The target was a BON domain-containing protein from Streptomyces, and the sequence used may represent just one of its domains.

Target sequence: MNADESEYRIARFRDRLAREDVAELGVRVEARGETVLLTGTLPTADRRDEILRLADTELAGIPIRADLLIACADPPERSEDLS

The binder was a helical minibinder of 86 residues.

Starting binder sequence: ELIDQAKLREEGVDALIDFYKKVAKRKTVNLSLKTLEYIRNVVNIAYRDFVKKYGLKSKENRRKAELLVRLHDKLEKLIERKKAQQ

Co-folded model of the target and the binder:
């Protein structure tokens, strides 16, 4: 797949993540040579799996590397001063 | 100003927008990396839930959603800056 088609598919996938039925802010999509890199942090493993399935569909035929972490659910124990 | 991160999660989108207004023009904040990452996760969940529940049909809801996106982007910058300092 040439660089122009990869760039188009990446842009389309970013648009798909922004659609109301997905509305995902936590995933960054980058071209890395012949591979698409997905990075970020998601609230649950189920959500990560959902995003990966979407990526497999939208980026079919492009190697994908995913570095998607699951966020810690626990709030910090102590309030902090913003100043 | 004291930030109670657990309460910020519970008070909904308007509390997050108020938080954005406090940090929008700051290059650095005194919040820990852990707190910034927690708030980023709260924003991500709140954004998805808000858009799913209310959509983007009204001007008011589009504006609130836009502010949450701006807050997310700001938190990304603050997190990256704090990581670079460590």

The site lay mostly in the target's loops. It took in the stretch from Glu20 to Gly26, a patch around Pro43 and Arg47, and an acidic, proline-containing tail from Ala71 to Ser83. All structures were predicted, and every effect on binding was judged by computing how favorable the modelled interface looked, with nothing measured. Each variant carried substitutions in the binder and was compared with its parent, the best design up to that point.

## Variant 1: positions 34 and 47

Lys34 to Tyr was combined with Tyr47 to His, both in the binder's third helix. Lys34 had rested on target Pro76, and Tyr47 on target Ala23 and Leu25. The variant outperformed the starting design in silico and became the parent.

Tyr34 kept the Pro76 contact, reached target Cys72 and hydrogen-bonded to the backbone of target Asp74, while His47 kept its predecessor's partners. Tyrosine may suit this tail by offering both a ring for packing and a hydroxyl, although neither substitution was tested alone.

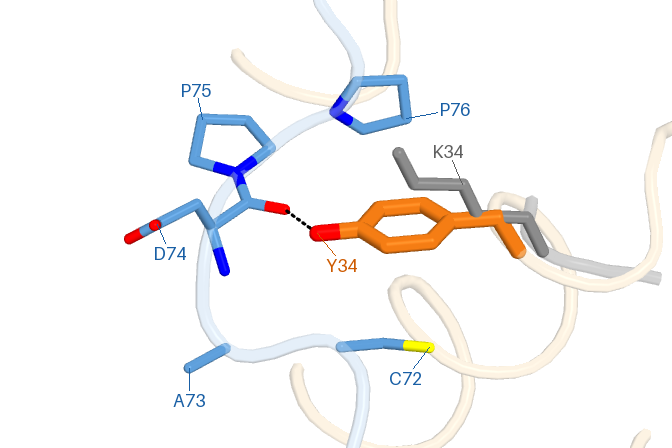
Lys34 to Tyr beside target residues Cys72 to Pro76, with the old side chain gray, the new one orange and the target's residues blue. Each close-up shows one of several predicted models, with close polar atoms joined by dashes; some don't hold up in repeat predictions, and the text doesn't count them.

## Variant 2: positions 1 and 38

Glu1 to Asp was paired with Tyr38 to Asp. Glu1, at the binder's N-terminus, had hydrogen-bonded through its backbone to target Asp81 and Leu82. Tyr38, in the third helix, had lain along the target from Cys72 to Pro76. In silico, the variant underperformed severely.

No reliable complex was predicted. Exchanging a broad ring for a small carboxylate near target Asp74 could have both removed packing and introduced repulsion.

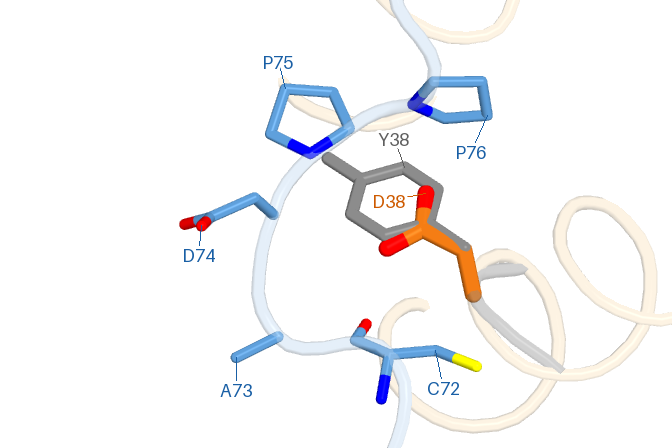
Tyr38 to Asp, laid onto the parent's pose, with target residues Cys72 to Pro76.

## Variant 3: positions 38 and 56

Tyr38 to Val came with Leu56 to Met. Tyr38 had covered five residues of the target's tail, and Leu56, in a binder loop, had packed against and hydrogen-bonded to target Glu20. The pair underperformed by a wide margin in silico.

The binder could not be placed with confidence. Valine is hydrophobic but probably too short to span the same surface, though Met56 may also have contributed.

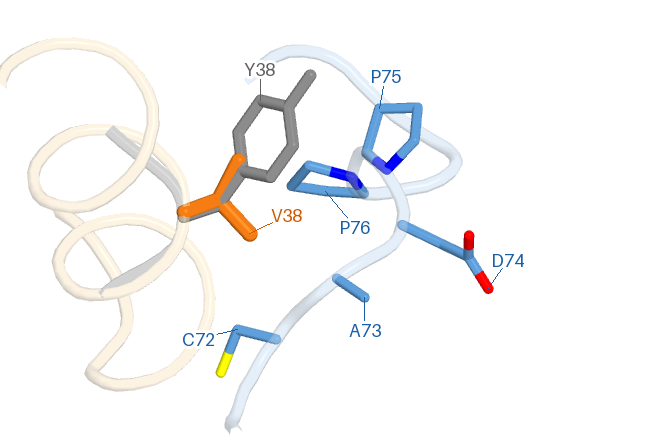
Tyr38 to Val, superimposed on the parent's pose, with target residues Cys72 to Pro76.

## Variant 4: positions 31 and 48

The substitutions were Leu31 to Ile and Arg48 to Lys. The loop residue Leu31 had touched target Glu80 and Leu82. Arg48, in the third helix, had formed a salt bridge with target Glu24 while lying against the like-charged target Arg47. The variant roughly matched its parent in silico and was not kept.

Ile31 retained only Leu82. Lys48 lost the salt bridge but hydrogen-bonded to the backbone of target Val22, and binder Asn44 gained a hydrogen bond to target Arg47. The gains and losses may have balanced.

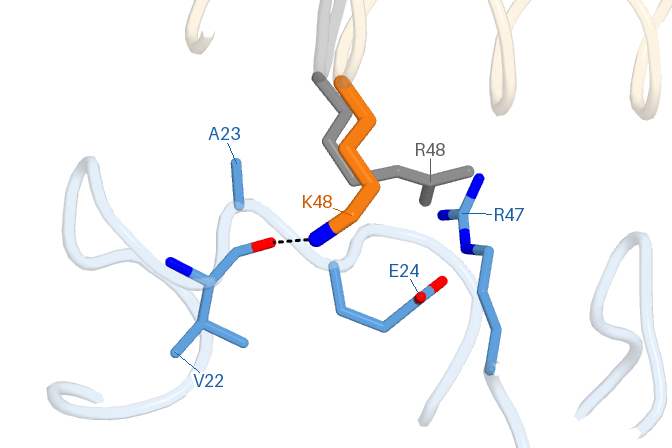
Arg48 to Lys with target Val22, Ala23, Glu24 and Arg47.

## Variant 5: positions 3 and 47

Ile3 to His accompanied His47 to Ile. In the binder's N-terminal loop, Ile3 had packed on target Leu82 and shared a backbone hydrogen bond with target Glu80. His47 had met target Ala23 and Leu25. This design heavily underperformed in silico.

Its placement was uncertain. A polar ring may be a poor partner for Leu82, and branched isoleucine may fit differently from a flat ring at 47, but the effects could not be separated.

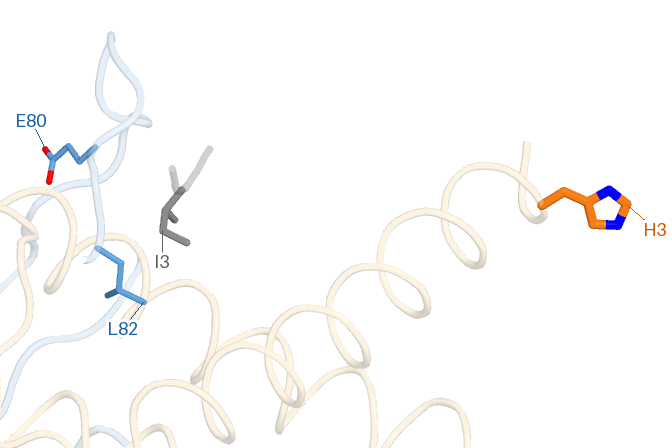
Ile3 to His, laid onto the parent's pose, with target Glu80 and Leu82.

## Variant 6: positions 2 and 38

Leu2 to Tyr was made alongside Tyr38 to Met. Leu2 had touched target Ser79 and Glu80, and Tyr38 the stretch from Cys72 to Pro76. The variant underperformed markedly in silico.

The binder shifted, bringing Tyr2 to target Leu25 and Met38 to target Pro43. Binder residues 1 and 3 lost their backbone pairing with the tail. Both substituted positions had held that tail, so changing them together plausibly released it.

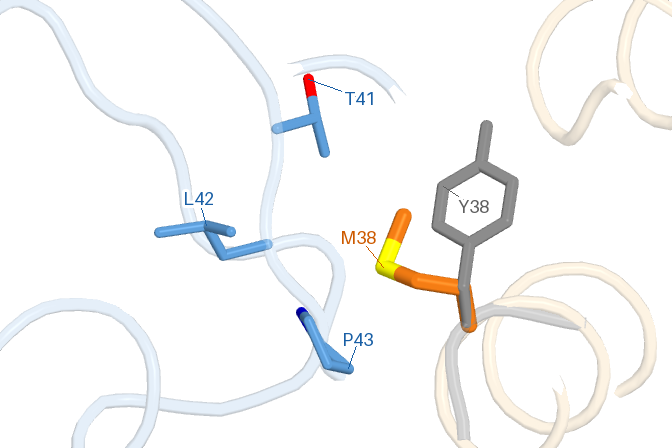
Tyr38 to Met, with the parent laid onto the variant's pose, near target Thr41, Leu42 and Pro43.

## Variant 7: position 6

Ala6 to Lys changed a residue in the first helix that had packed against target Pro75. In silico the variant was level with the parent, which was retained.

Lys6 made the same contact. Although the tail is acidic, the added charge found no salt bridge, which may explain the lack of effect.

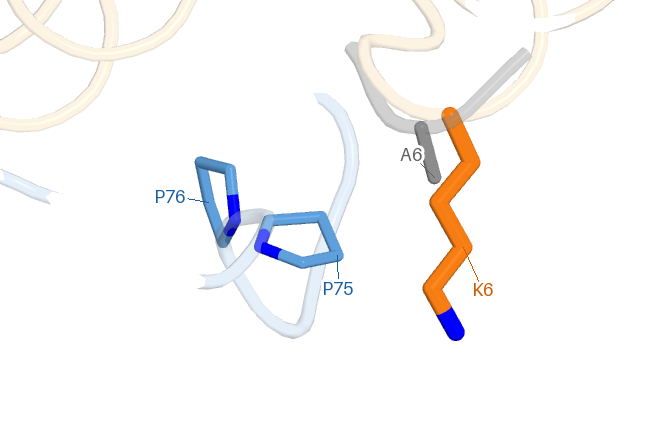
Ala6 to Lys with target Pro75 and Pro76.

## Variant 8: position 41

Asn41 to Leu altered the middle of the third helix. The asparagine had touched target Pro43 and hydrogen-bonded to the backbone of target Ala71 and Cys72. This single substitution greatly underperformed in silico.

The binder adopted a different pose, with Leu41 against target Ala71, Cys72 and Ala73. Leucine is close to asparagine in size but has no polar group, so the result suggested that the exposed backbone here preferred a polar neighbor.

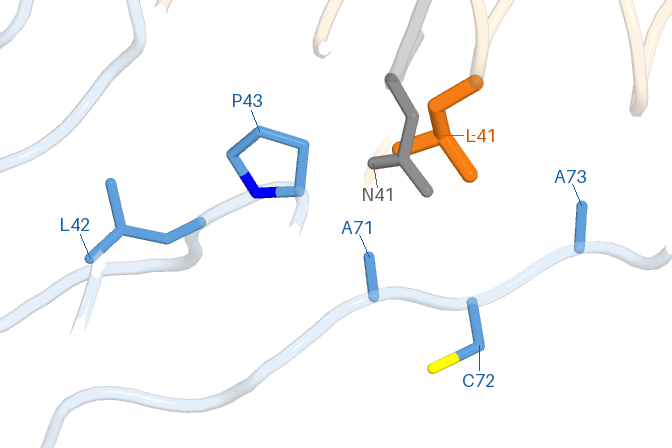
Asn41 to Leu with target Leu42, Pro43, Ala71, Cys72 and Ala73.

## Variant 9: position 1

Glu1 to Asp was tried alone, shortening the residue whose backbone had bonded to target Asp81 and Leu82. The variant performed about as well as the parent in silico and was set aside.

Asp1 lost the bond to Asp81 but kept the backbone pairing with Leu82 and packed against it. Such pairing need not depend on side-chain length. This tolerance pointed to Tyr38 to Asp as the main liability in variant 2.

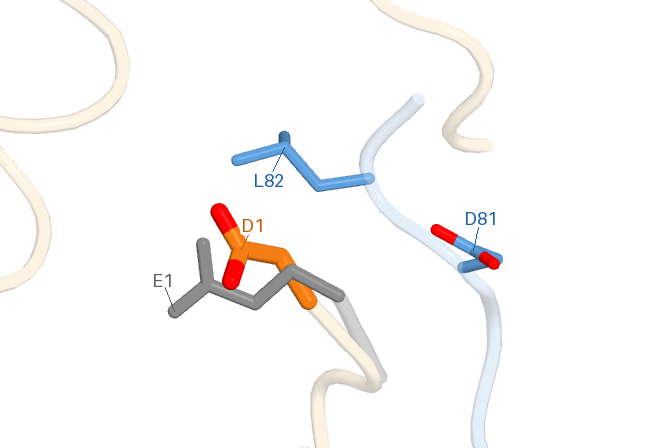
Glu1 to Asp with target Asp81 and Leu82.

## Variant 10: positions 2 and 38

Leu2 to Tyr was now joined by Tyr38 to Ile. The original residues had contacted the target's tail at Ser79 and Glu80, and from Cys72 to Pro76, respectively. The result underperformed sharply in silico.

The pose shifted and the N-terminal backbone pairing was lost. Tyr2 had no consistent partner, while Ile38 lay against target Leu25, Leu42 and Pro43. As with Met38, new hydrophobic contacts apparently could not make up for leaving the tail.

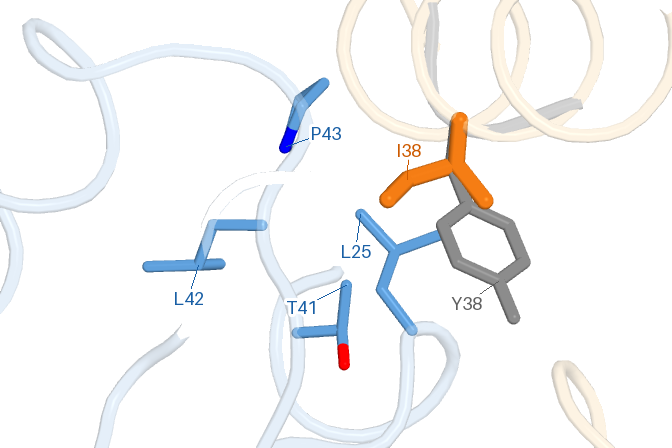
Tyr38 to Ile, with the parent laid onto the variant's pose, near target Leu25, Thr41, Leu42 and Pro43.

## Variant 11: positions 3 and 72

Ile3 to Leu was combined with His72 to Val, in the binder's fourth helix. Ile3 had contacted target Glu80 and Leu82, and His72 target Leu25. In silico, this variant underperformed the parent by a long way.

Val72 still touched Leu25. Leu3 kept the backbone bond to Glu80 but lost Leu82, which binder Phe19 now touched. Side-chain shape at position 3 may therefore matter, though the smaller residue at 72 could share the blame.

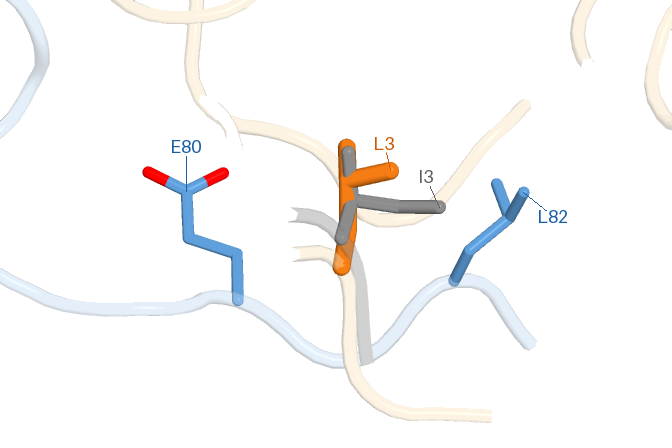
Ile3 to Leu with target Glu80 and Leu82.

## Variant 12: positions 38 and 47

Tyr38 to Ile and His47 to Met replaced two rings in the third helix, one on the target's tail and the other on target Ala23 and Leu25. The variant badly underperformed in silico.

No dependable pose emerged. The result fitted the earlier losses with aliphatic residues at 38, so it said little about Met47 itself.

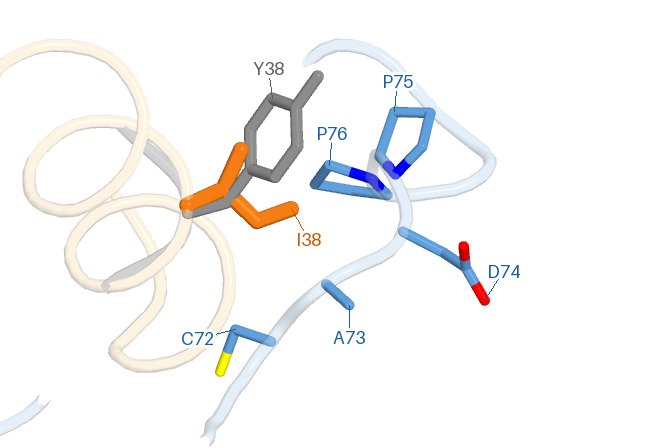
Tyr38 to Ile, laid onto the parent's pose, with target residues Cys72 to Pro76.

## Variant 13: positions 26 and 44

Arg26 to Gly came with Asn44 to Asp. Arg26, in a binder loop, had only grazed target Leu82 and Ser83. Asn44, in the third helix, had hydrogen-bonded to target Glu24 and packed on target Pro43. Together they underperformed drastically in silico.

The prediction gave no trustworthy arrangement. Asp44 would put a negative charge where an amide had bonded to Glu24, a likely source of repulsion. Gly26 may also have loosened its loop.

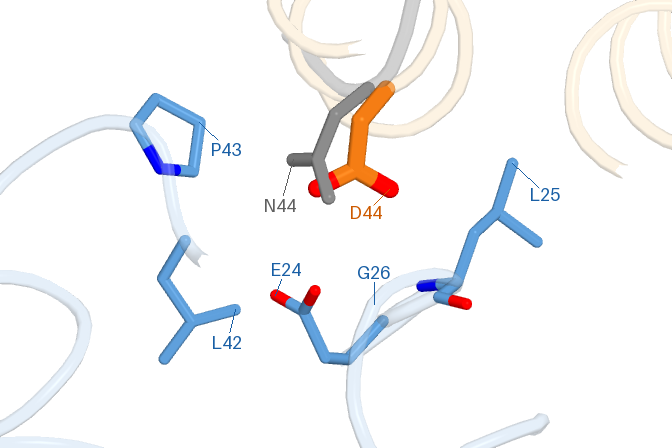
Asn44 to Asp, laid onto the parent's pose, with target Glu24, Leu25, Gly26, Leu42 and Pro43.

## Variant 14: positions 3 and 47

Ile3 to Trp and His47 to Trp enlarged the residues that had packed on target Leu82 and on target Ala23 and Leu25, respectively. The variant underperformed by a large margin in silico.

Trp47 kept both partners. Trp3, like Leu3 before it, held its backbone bond to target Glu80 but lost Leu82. That recurring loss suggested a specific fit for isoleucine, although the bulk of Trp47 may also have hurt.

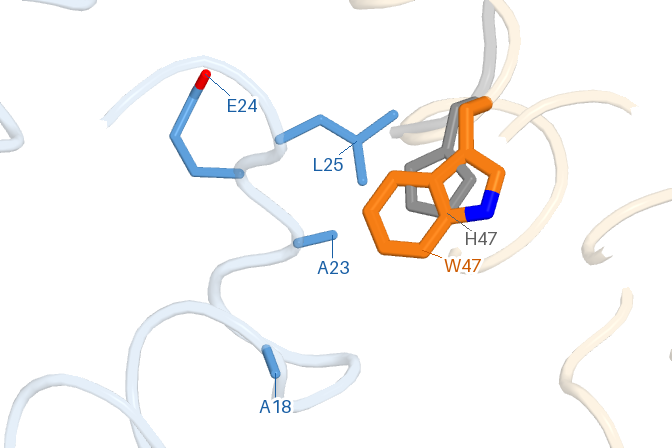
His47 to Trp with target Ala18, Ala23, Glu24 and Leu25.

## Variant 15: position 41

Asn41 to Phe replaced the amide that had sat between target Pro43 and the backbone of target Ala71 and Cys72. In silico, the variant underperformed severely.

The complex could not be modelled with confidence. Together with the leucine result, this implied that the spot suited a compact polar group better than a hydrophobic one.

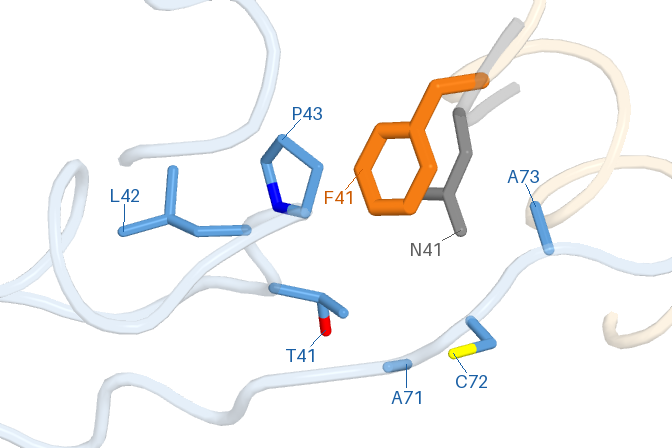
Asn41 to Phe, with target residues Thr41 to Pro43 and Ala71 to Ala73.

## Variant 16: positions 6 and 37

Ala6 to Lys was paired with Glu37 to Asp. Ala6 had touched target Pro75, and Glu37, in the third helix, target Cys72. The variant outperformed its parent in silico, and both substitutions were carried forward.

Lys6 stayed on Pro75, whereas Asp37 made no lasting contact. Binder Asn41 lost its hydrogen bond to Cys72 and packed on target Ala71, so that bond was apparently dispensable. Since Lys6 alone had been neutral, the gain probably came from Asp37 or the combination, but the contacts did not explain it.

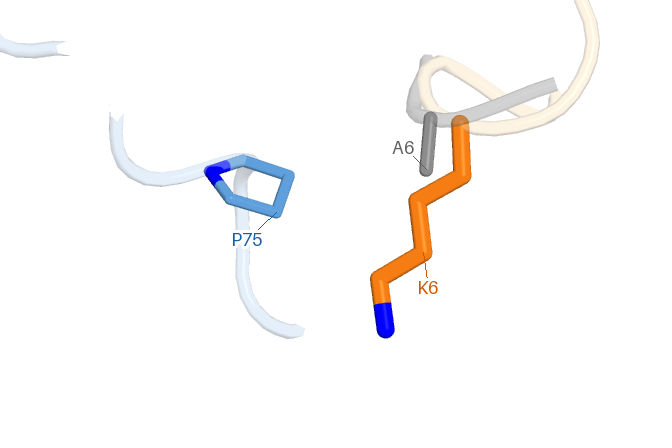
Ala6 to Lys with target Pro75.

## Variant 17: positions 51 and 68

Val51 to Leu accompanied Leu68 to Tyr. Val51, in the third helix, had packed on target Glu20 and Ala23, while Leu68, in the fourth, had just brushed target Leu25. The variant was comparable to the parent in silico and was not adopted.

Leu51 kept only Glu20, binder Arg48 picked up Ala23, and Tyr68 remained peripheral. Both positions seemed to have room for larger side chains without profiting from them.

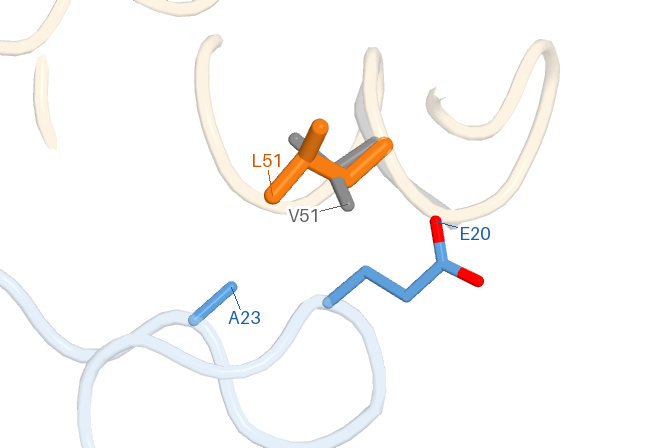
Val51 to Leu with target Glu20 and Ala23.

## Variant 18: position 5

Gln5 to Ala trimmed a residue in the first helix that had packed on target Pro76 and hydrogen-bonded to the backbone of target Arg78. The variant outperformed the parent in silico and replaced it.

Ala5 kept Pro76 and gave up the hydrogen bond. Binder Thr35 now also touched Pro76, and binder Arg48 bonded to the backbone of target Val22 and Ala23. The small, helix-favoring alanine may have let the partners settle together more closely.

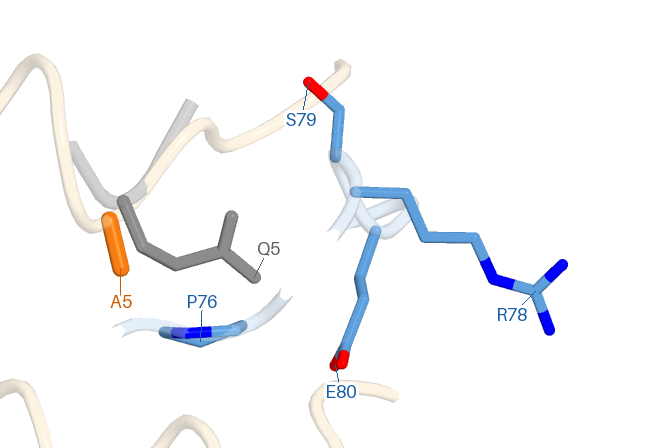
Gln5 to Ala with target Pro76, Arg78, Ser79 and Glu80.

## What the target favored

Variant 18 was the best design overall. It carried Gln5 to Ala, Ala6 to Lys, Lys34 to Tyr, Glu37 to Asp and Tyr47 to His. It far outperformed the starting design in silico, and its interface was predicted with confidence.

Final binder sequence: ELIDAKKLREEGVDALIDFYKKVAKRKTVNLSLYTLDYIRNVVNIAHRDFVKKYGLKSKENRRKAELLVRLHDKLEKLIERKKAQQ

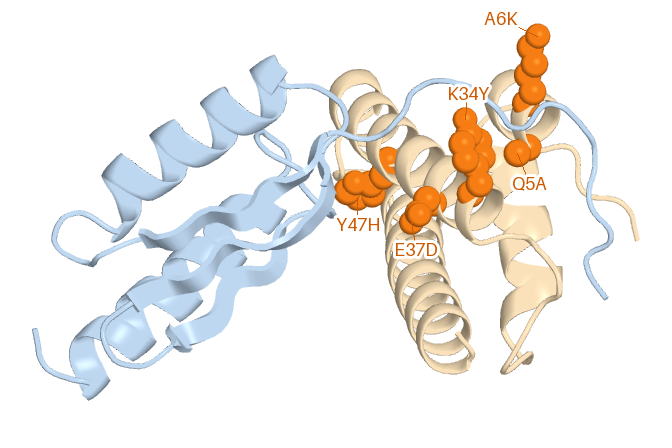
The final complex, with the target pale blue, the binder pale orange and the side chains that differ from the start as orange spheres.

The predictions favored a binder that held the target's tail along its length. Binder residues 1, 3 and 30 paired with the backbone of target Glu80 and Leu82, while Ser32 and Thr35 hydrogen-bonded to Glu80. Hydrophobic side chains at binder positions 3, 23, 29 and 31 surrounded Leu82, with isoleucine the apparent preference at 3. Around target Pro75 and Pro76, the favored arrangement was tyrosines at binder positions 34 and 38 and a small residue at 5.

Elsewhere, the models favored neutral amides at binder positions 41 and 44 beside target Pro43, and a modest ring such as histidine at 47 against target Ala23 and Leu25. A basic residue at 48 suited the loop around target Glu24, and the best design had the shorter acid at 37. Binder positions 1, 6, 31, 48, 51 and 68 tolerated the changes tried.

The clearest things to avoid, by these predictions, were hydrophobic replacements for Asn41 and acidic or aliphatic replacements for Tyr38. Replacing Ile3, putting Ile, Met or Trp at 47, or placing an acid at 44 near target Glu24 also looked unfavorable, although each was seen only alongside another substitution.